# Binding an exposed strand and the helix beside it

An exposed β-strand poses an awkward chemical problem. Its backbone offers hydrogen bonds, but water already satisfies them, so a binder must replace that water while fitting the greasy and charged side chains nearby. The target here, a reverse transcriptase RNase H-like domain-containing protein from Austropuccinia psidii MF-1, presented such a strand next to a helix. Every structure and effect described below was computed, not measured.

Target sequence: MPDFKLPFKLYIDSTGDGVGAALHQVQIINDKPVEGPICFISRQIKPTEARYGASQMECLCLVWDLEELNYLLEGCAFEVITDCTTVESLLNMKTPNRHILRWQIAIQEYRGNMSIVHKNGNIHKKCRWNEHIDITK

Starting 75-residue minibinder: QLLLDLLSEDRPYVEVSVRIRSADGTRTQELPAPAERMTPELYERALGNARPGDTVTIRARDAAGRVEVREYVVR

Predicted structure:
Amino acid sequence: MPDFKLPFKLYIDSTGDGVGAALHQVQIINDKPVEGPICFISRQIKPTEARYGASQMECLCLVWDLEELNYLLEGCAFEVITDCTTVESLLNMKTPNRHILRWQIAIQEYRGNMSIVHKNGNIHKKCRWNEHIDITK
Amino acid sequence: QLLLDLLSEDRPYVEVSVRIRSADGTRTQELPAPAERMTPELYERALGNARPGDTVTIRARDAAGRVEVREYVVR
């Protein structure tokens, strides 16, 4: 059972074709901390979104991931883990354009419980969320 | 509901996974099946968040390794 009192880890990642996340939690199992997945989400990008640069795509990803997972993350502490070094600066930009402003507004309800952590390199190995992770049967 | 029936203490299922996919296939949520982390409450919340037209696929495996698959469209 996920313990909703324990913080979650939200691994976000975007590609040229889609956005998504892996939601994880660290729990104590047999006296050891064990991190494990809770769920995975993904969607394909819309044609209008195909022109975003990497930093904007990661912001879009974060916003969508939070909206999709609000039923789990509402009122909970969590870390957002991303390999994009500029996503936090875009979300804190003082003179945002219209798109960035909309994203800044969309995440305001989470700022009290959310921290953004940059990690290099290997986030997609923890995220088995693309449209081909479905191993039926 | 079906998921509660599968997860009741009278059922021998040891693993249950849930996939929720939009009607056009472009949006997916998957809840993997580690038994010690997945509870009826998590699955119930995810199913309650599904949208009309989504396809829900539930895979349950018993202690003998037999897999049962059930699929339905959210109304």
């Amino acid at each position: 059972m996920p313990d909703f009192k324990l913080p979650f880890k939200l691994y976000i990642d975007s590609t040229g074709d889609g956005v998504g996340a892996a939601l994880h939690q660290v729990q104590i199992i047999n006296d050891k901390p064990v991190e494990g997945p809770i769920c995975f989400i993904s969607r394909q990008i819309k044609p209008t979104e195909a022109r975003y640069g990497a930093s904007q795509m990661e912001c879009l990803c974060l916003v969508w991931d939070l909206e999709e997972l609000n039923y789990l993350l509402e009122g909970c502490a969590f870390e957002v883990i991303t390999d994009c070094t500029t996503v936090e600066s875009l979300l804190n930009m003082k003179t945002p354009n219209r798109h960035i402003l909309r994203w800044q507004i969309a995440i305001q309800e989470y700022r009290g419980n959310m921290s953004i952590v940059h990690k290099n390199g290997n986030i997609h190995k923890k995220c088995r969320w693309n449209e081909h992770i479905d191993i039926t049967k | 509901q079906l998921l509660l029936d599968l997860l009741s203490e009278d059922r021998p299922y040891v693993e249950v996974s849930v996939r929720i996919r939009s009607a056009d296939g472009t949006r997916t949520q998957e809840l993997p099946a580690p038994a010690e982390r997945m509870t009826p409450e998590l699955y119930e919340r995810a199913l309650g968040n599904a949208r009309p037209g989504d396809t829900v696929t539930i895979r349950a495996r018993d202690a003998a390794g037999r897999v049962e698959v059930r699929e339905y469209v959210v109304r």

At the start, the binder's second strand and the loop before it paired with the backbone of the target's Phe40, Ser42 and Gln44. Its second helix rested against the target's Tyr71. Each variant was built from the running best and compared with it.

## The paired strands

The first variant had serine in place of Thr26, histidine in place of Gln29 and isoleucine in place of Pro32. The modeled complex suggested tighter binding, and all three swaps were carried forward.

The binder's Ser26 still held the target's Gln44. Histidine kept glutamine's contacts with target Ile41 and Tyr71, including the hydrogen bond to the tyrosine, and added Cys39. Isoleucine, which has the backbone NH that proline lacks, hydrogen-bonded to target Ile38 while staying against Phe40. The longer pairing plausibly helped, though the whole pose also shifted.

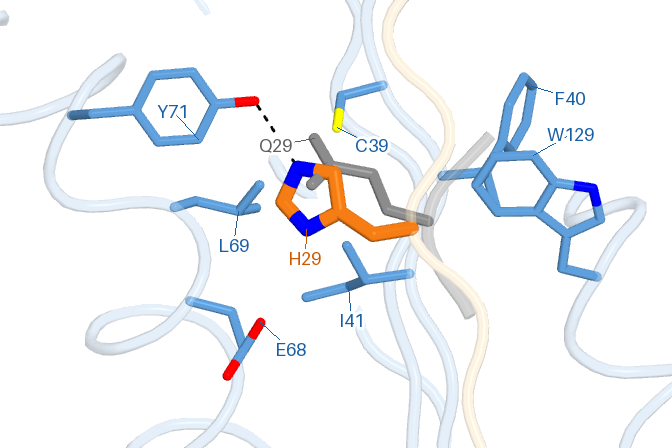
Histidine in place of Gln29 near target Cys39, Ile41 and Tyr71, with the old side chain gray, the new one orange and the target blue. Dashes in these pictures mark polar contacts in a single prediction; some don't hold up in repeat predictions, and the text doesn't count them.

Next came phenylalanine in place of Ile32 and leucine in place of Asn49, which the model said weakened the interface. The new ring lay against the target's Pro37, Ile38 and Ile135 instead of Phe40, while the leucine, on the binder's helix, met target Tyr71. Leaving Phe40 may have outweighed the added contacts.

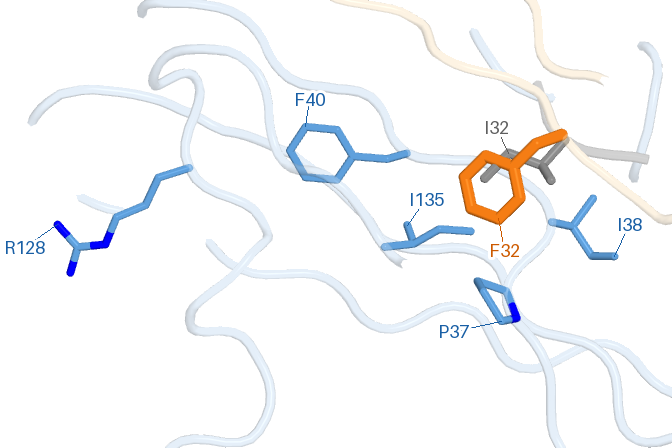
Phenylalanine in place of Ile32, near target Pro37, Ile38, Phe40 and Ile135.

Lysine in place of Arg21, leucine in place of Asp24 and leucine in place of Met38 were a probable impairment. These positions, in the binder's first strand and loops, at most grazed the target before or after, so the contacts did not explain the loss.

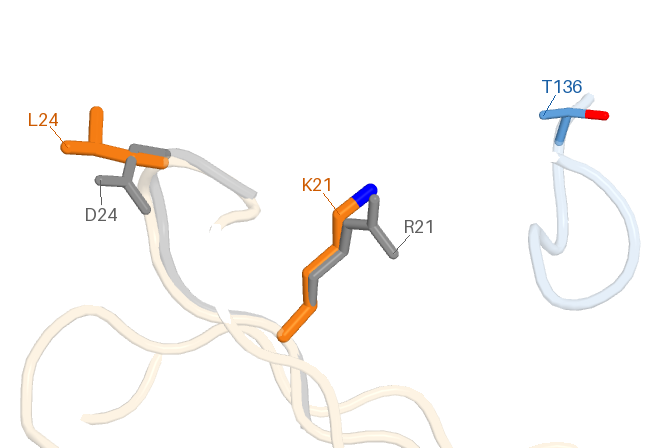
Lysine in place of Arg21 and leucine in place of Asp24, with target Thr136.

## Where strand meets helix

Binding was computed for alanine in place of His29, isoleucine in place of Leu31 and threonine in place of Arg37, which hurt it badly. No reliable bound arrangement emerged. Alanine can supply neither histidine's ring nor its hydrogen bond to target Tyr71, a possible cause, but the binder's Leu31 had also touched target Leu72.

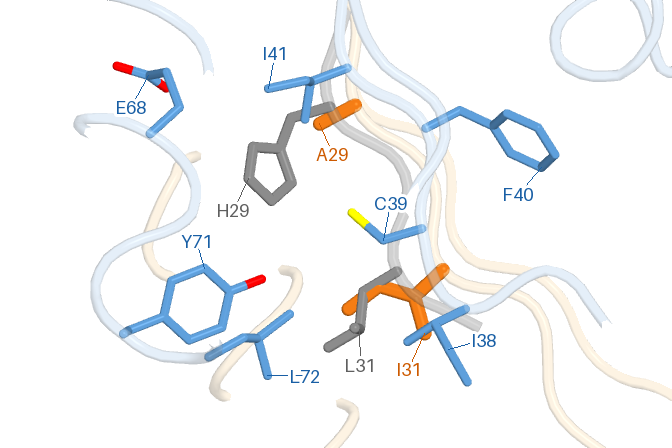
Alanine in place of His29 and isoleucine in place of Leu31, near target Ile41, Tyr71 and Leu72.

With leucine in place of Gly25, valine in place of His29 and valine in place of Leu42, modeling suggested far looser binding. Again the binder could not be placed with confidence. Two side chains that had met the target's Tyr71 were shortened together, perhaps leaving its ring poorly covered.

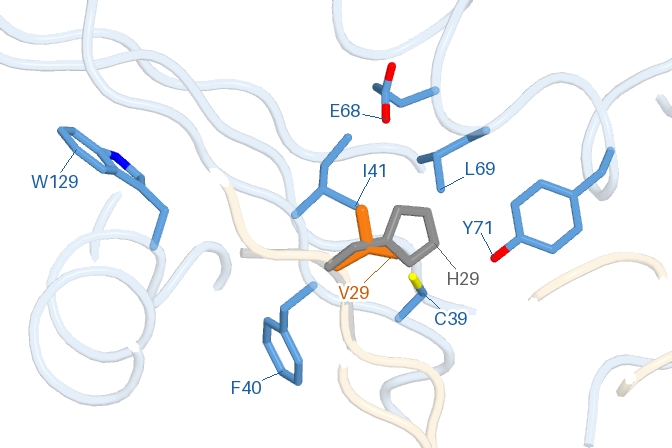
Valine in place of His29, near target Cys39, Ile41 and Tyr71.

Glutamine in place of Gly25 and isoleucine in place of Arg45 greatly weakened the modeled interface. The loop glutamine only brushed the target. On the binder's helix, isoleucine still touched target Tyr71 but could not replace arginine's salt bridge to Glu74, suggesting that the charge pair mattered.

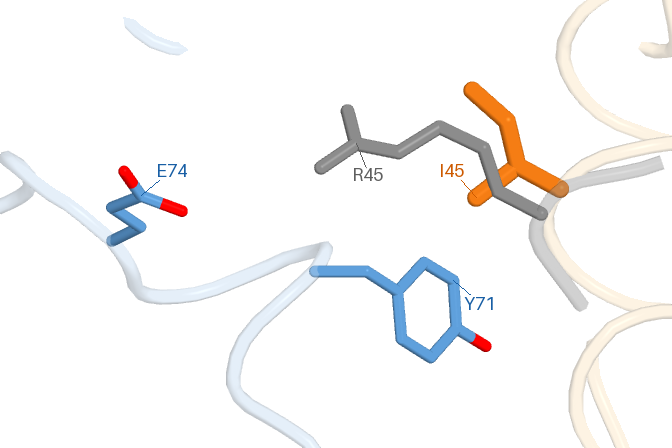
Isoleucine in place of Arg45, near target Tyr71 and Glu74.

Threonine in place of Ile32 and glycine in place of Leu42 brought a large predicted impairment. Threonine kept the backbone bond to target Ile38 but lost Phe40, and glycine gave up target Tyr71. Both removed nonpolar surface, and glycine may also have destabilized the binder's helix.

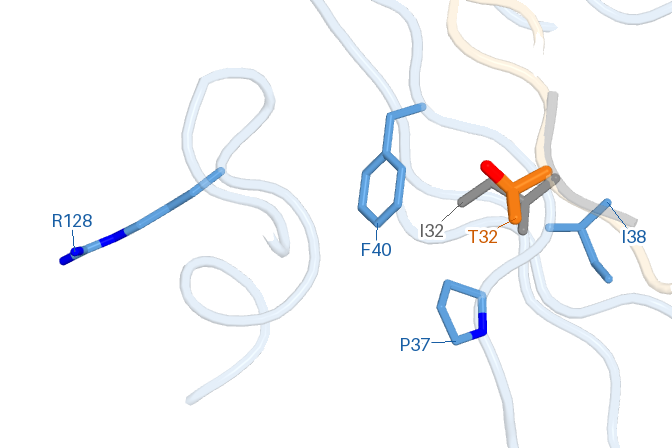
Threonine in place of Ile32, near target Ile38 and Phe40.

## Along the strand and into the loops

Binding was computed for isoleucine in place of Glu30 and leucine in place of Ala33, which helped it. This variant became the running best. Binder position 30 kept its backbone bond to target Phe40, while leucine reached target Ile38, where alanine had made no lasting contact. Covering that greasy side chain was a plausible benefit.

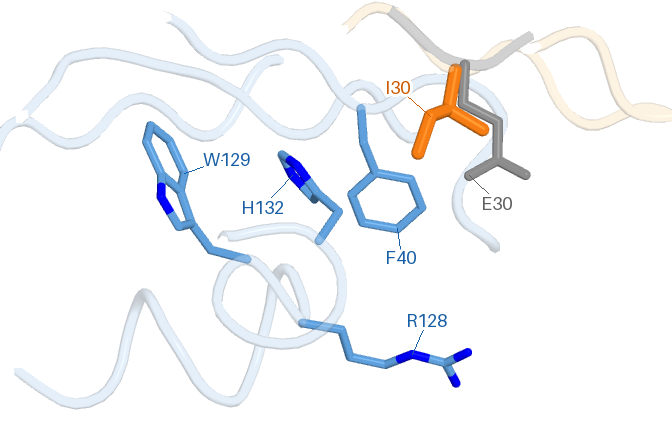
Isoleucine in place of Glu30, near target Phe40, Trp129 and His132.

For glutamate in place of Ile30 and glutamine in place of Arg37, the modeled complex suggested essentially unchanged binding, so the running best stood. Glutamate made the same backbone bond to target Phe40. The loop glutamine gained a backbone bond and packing with target Met1, to no evident advantage.

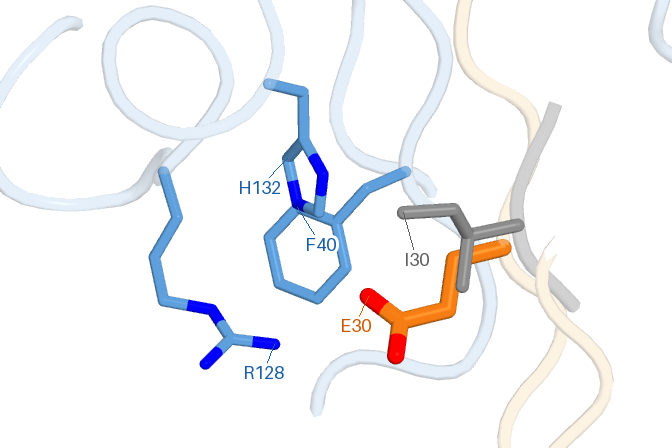
Glutamate in place of Ile30, near target Phe40, Arg128 and His132.

Glycine in place of Asp10 and glutamate in place of Ile30 left the interface about as strong, the model said, and were not kept. Binder position 10 had no stable target contact either way, and glutamate added one with target His132. Position 30 seemed to work mainly through its backbone.

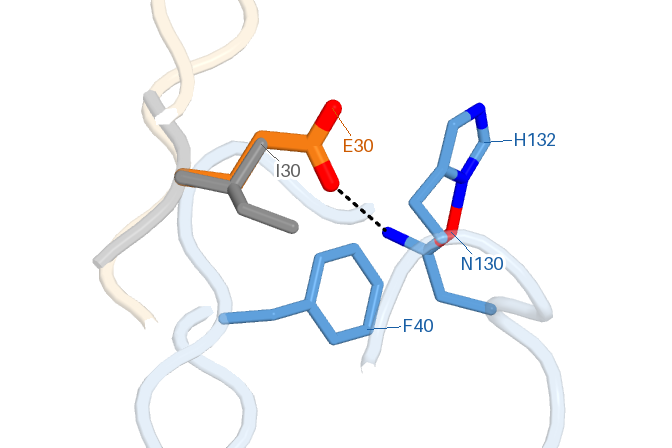
Glutamate in place of Ile30, near target Phe40, Asn130 and His132.

Alanine in place of Gly25, methionine in place of Leu33 and threonine in place of Leu42 were a probable impairment. Alanine made no lasting contact, methionine let go of target Ile38, and threonine hardly reached Tyr71. The binder's Arg45 also lost its hydrogen bond to that tyrosine's backbone. Thinner packing at both spots could explain the decline.

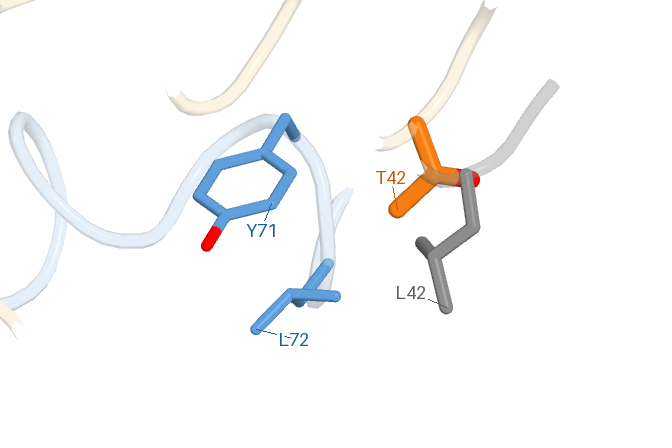
Threonine in place of Leu42, near target Tyr71 and Leu72.

Binding was computed for glutamine in place of Arg37 and leucine in place of Ala46, which neither helped nor hurt and were dropped. Glutamine again bonded to the backbone of target Met1. Leucine rested on target Tyr71, as alanine had, so the extra bulk apparently added little.

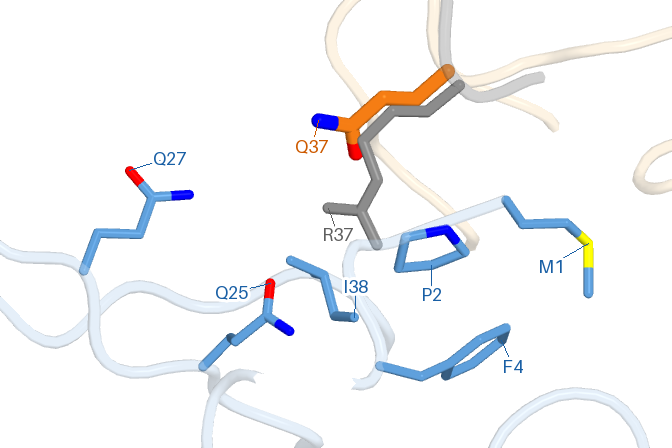
Glutamine in place of Arg37, near target Met1, Pro2 and Phe4.

With alanine in place of Ser8, glutamine in place of Arg37 and glutamine in place of Arg75, modeling suggested no real change in binding, and the running best stayed. Binder positions 8 and 75 remained outside the interface, and the loop's contact with target Met1 again seemed worth little, perhaps because chain ends tend to be mobile.

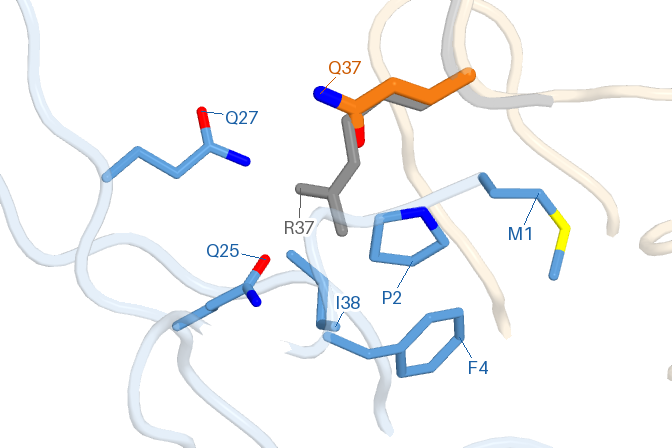
Glutamine in place of Arg37, with target Met1, Pro2 and Gln27.

Glutamate in place of Ile30, glutamine in place of Arg37 and leucine in place of Ala46 together left the modeled interface about as strong, and none was adopted. The backbone bond to target Phe40 and the packing on Tyr71 persisted, while glutamine only skimmed the target. The binder's His29 slipped off target Cys39 without evident cost.

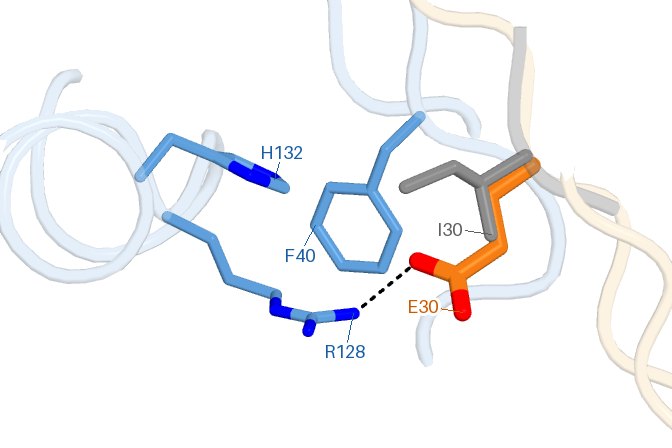
Glutamate in place of Ile30, with target Phe40, Arg128 and His132.

## Across the target's helix

Tyrosine in place of Arg27, phenylalanine in place of Leu42 and lysine in place of Arg45 were a probable impairment. On the binder's strand, tyrosine kept target Trp64 and traded Arg43 for a hydrogen bond to Glu68. Phenylalanine met target Leu72 instead of Tyr71. Lysine, though positive, lost both the salt bridge to target Glu74 and the bond to Tyr71's backbone, hinting that arginine's reach and shape counted as well as its charge.

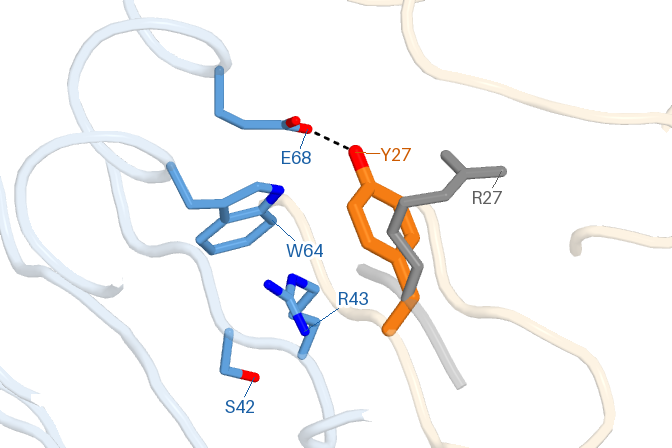
Tyrosine in place of Arg27, near target Arg43, Trp64 and Glu68.

Binding was computed for glutamine in place of Arg27, phenylalanine in place of Leu31 and valine in place of Ile32, which hurt it severely. Glutamine added a hydrogen bond to target Glu68 and phenylalanine reached Tyr71, but valine lost Phe40. The binder shifted, and its His29 parted from target Cys39 and Tyr71, possibly crowded out by the new ring.

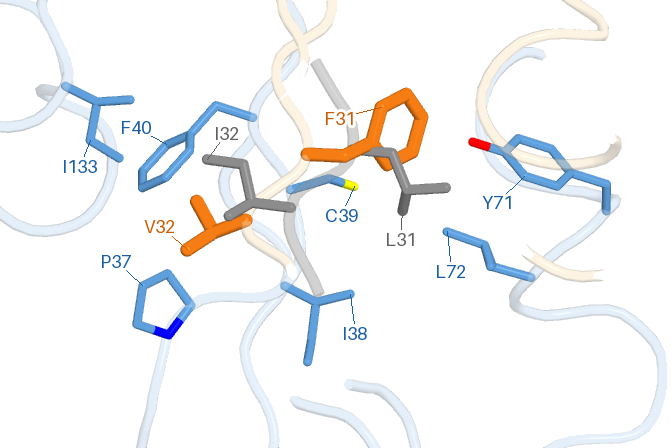
Valine in place of Ile32 and phenylalanine in place of Leu31, near target Cys39, Phe40 and Tyr71.

## The whole interface

The best design overall carried Ser26, His29, Ile30, Ile32 and Leu33. It was predicted to bind better than the start, with a confidently modeled interface.

Final sequence: QLLLDLLSEDRPYVEVSVRIRSADGSRTHILILPAERMTPELYERALGNARPGDTVTIRARDAAGRVEVREYVVR

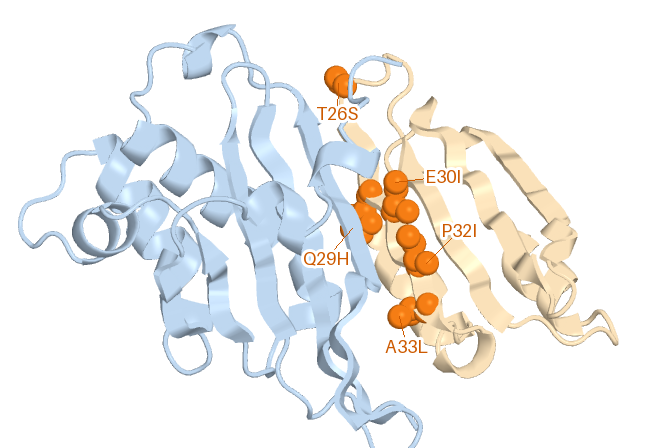
The final complex, with the target pale blue, the binder pale orange and side chains that differ from the start as orange spheres.

The predictions favored a binder whose positions 26, 28, 30 and 32 paired backbones with the target's Gln44, Ser42, Phe40 and Ile38. Along that strand, they favored arginine at 27 against target Arg43 and Trp64, and histidine at 29, a compact polar ring that hydrogen-bonded to target Glu68 and Tyr71. Branched nonpolar side chains completed it: isoleucine at 32 on target Phe40, and leucine at 33 on target Ile38. On the binder's helix, they favored Leu42 against target Tyr71 and Arg45 bridging to target Glu74.

Binder positions 30 and 46 tolerated the alternatives tried, as did 37 with glutamine. Every variant that replaced the binder's His29, Ile32, Leu42 or Arg45 fared worse, although swaps always came in groups, so individual roles remained inferences. The predictions argued against shrinking those side chains, or giving up their contacts for new ones made by bulky aromatic rings.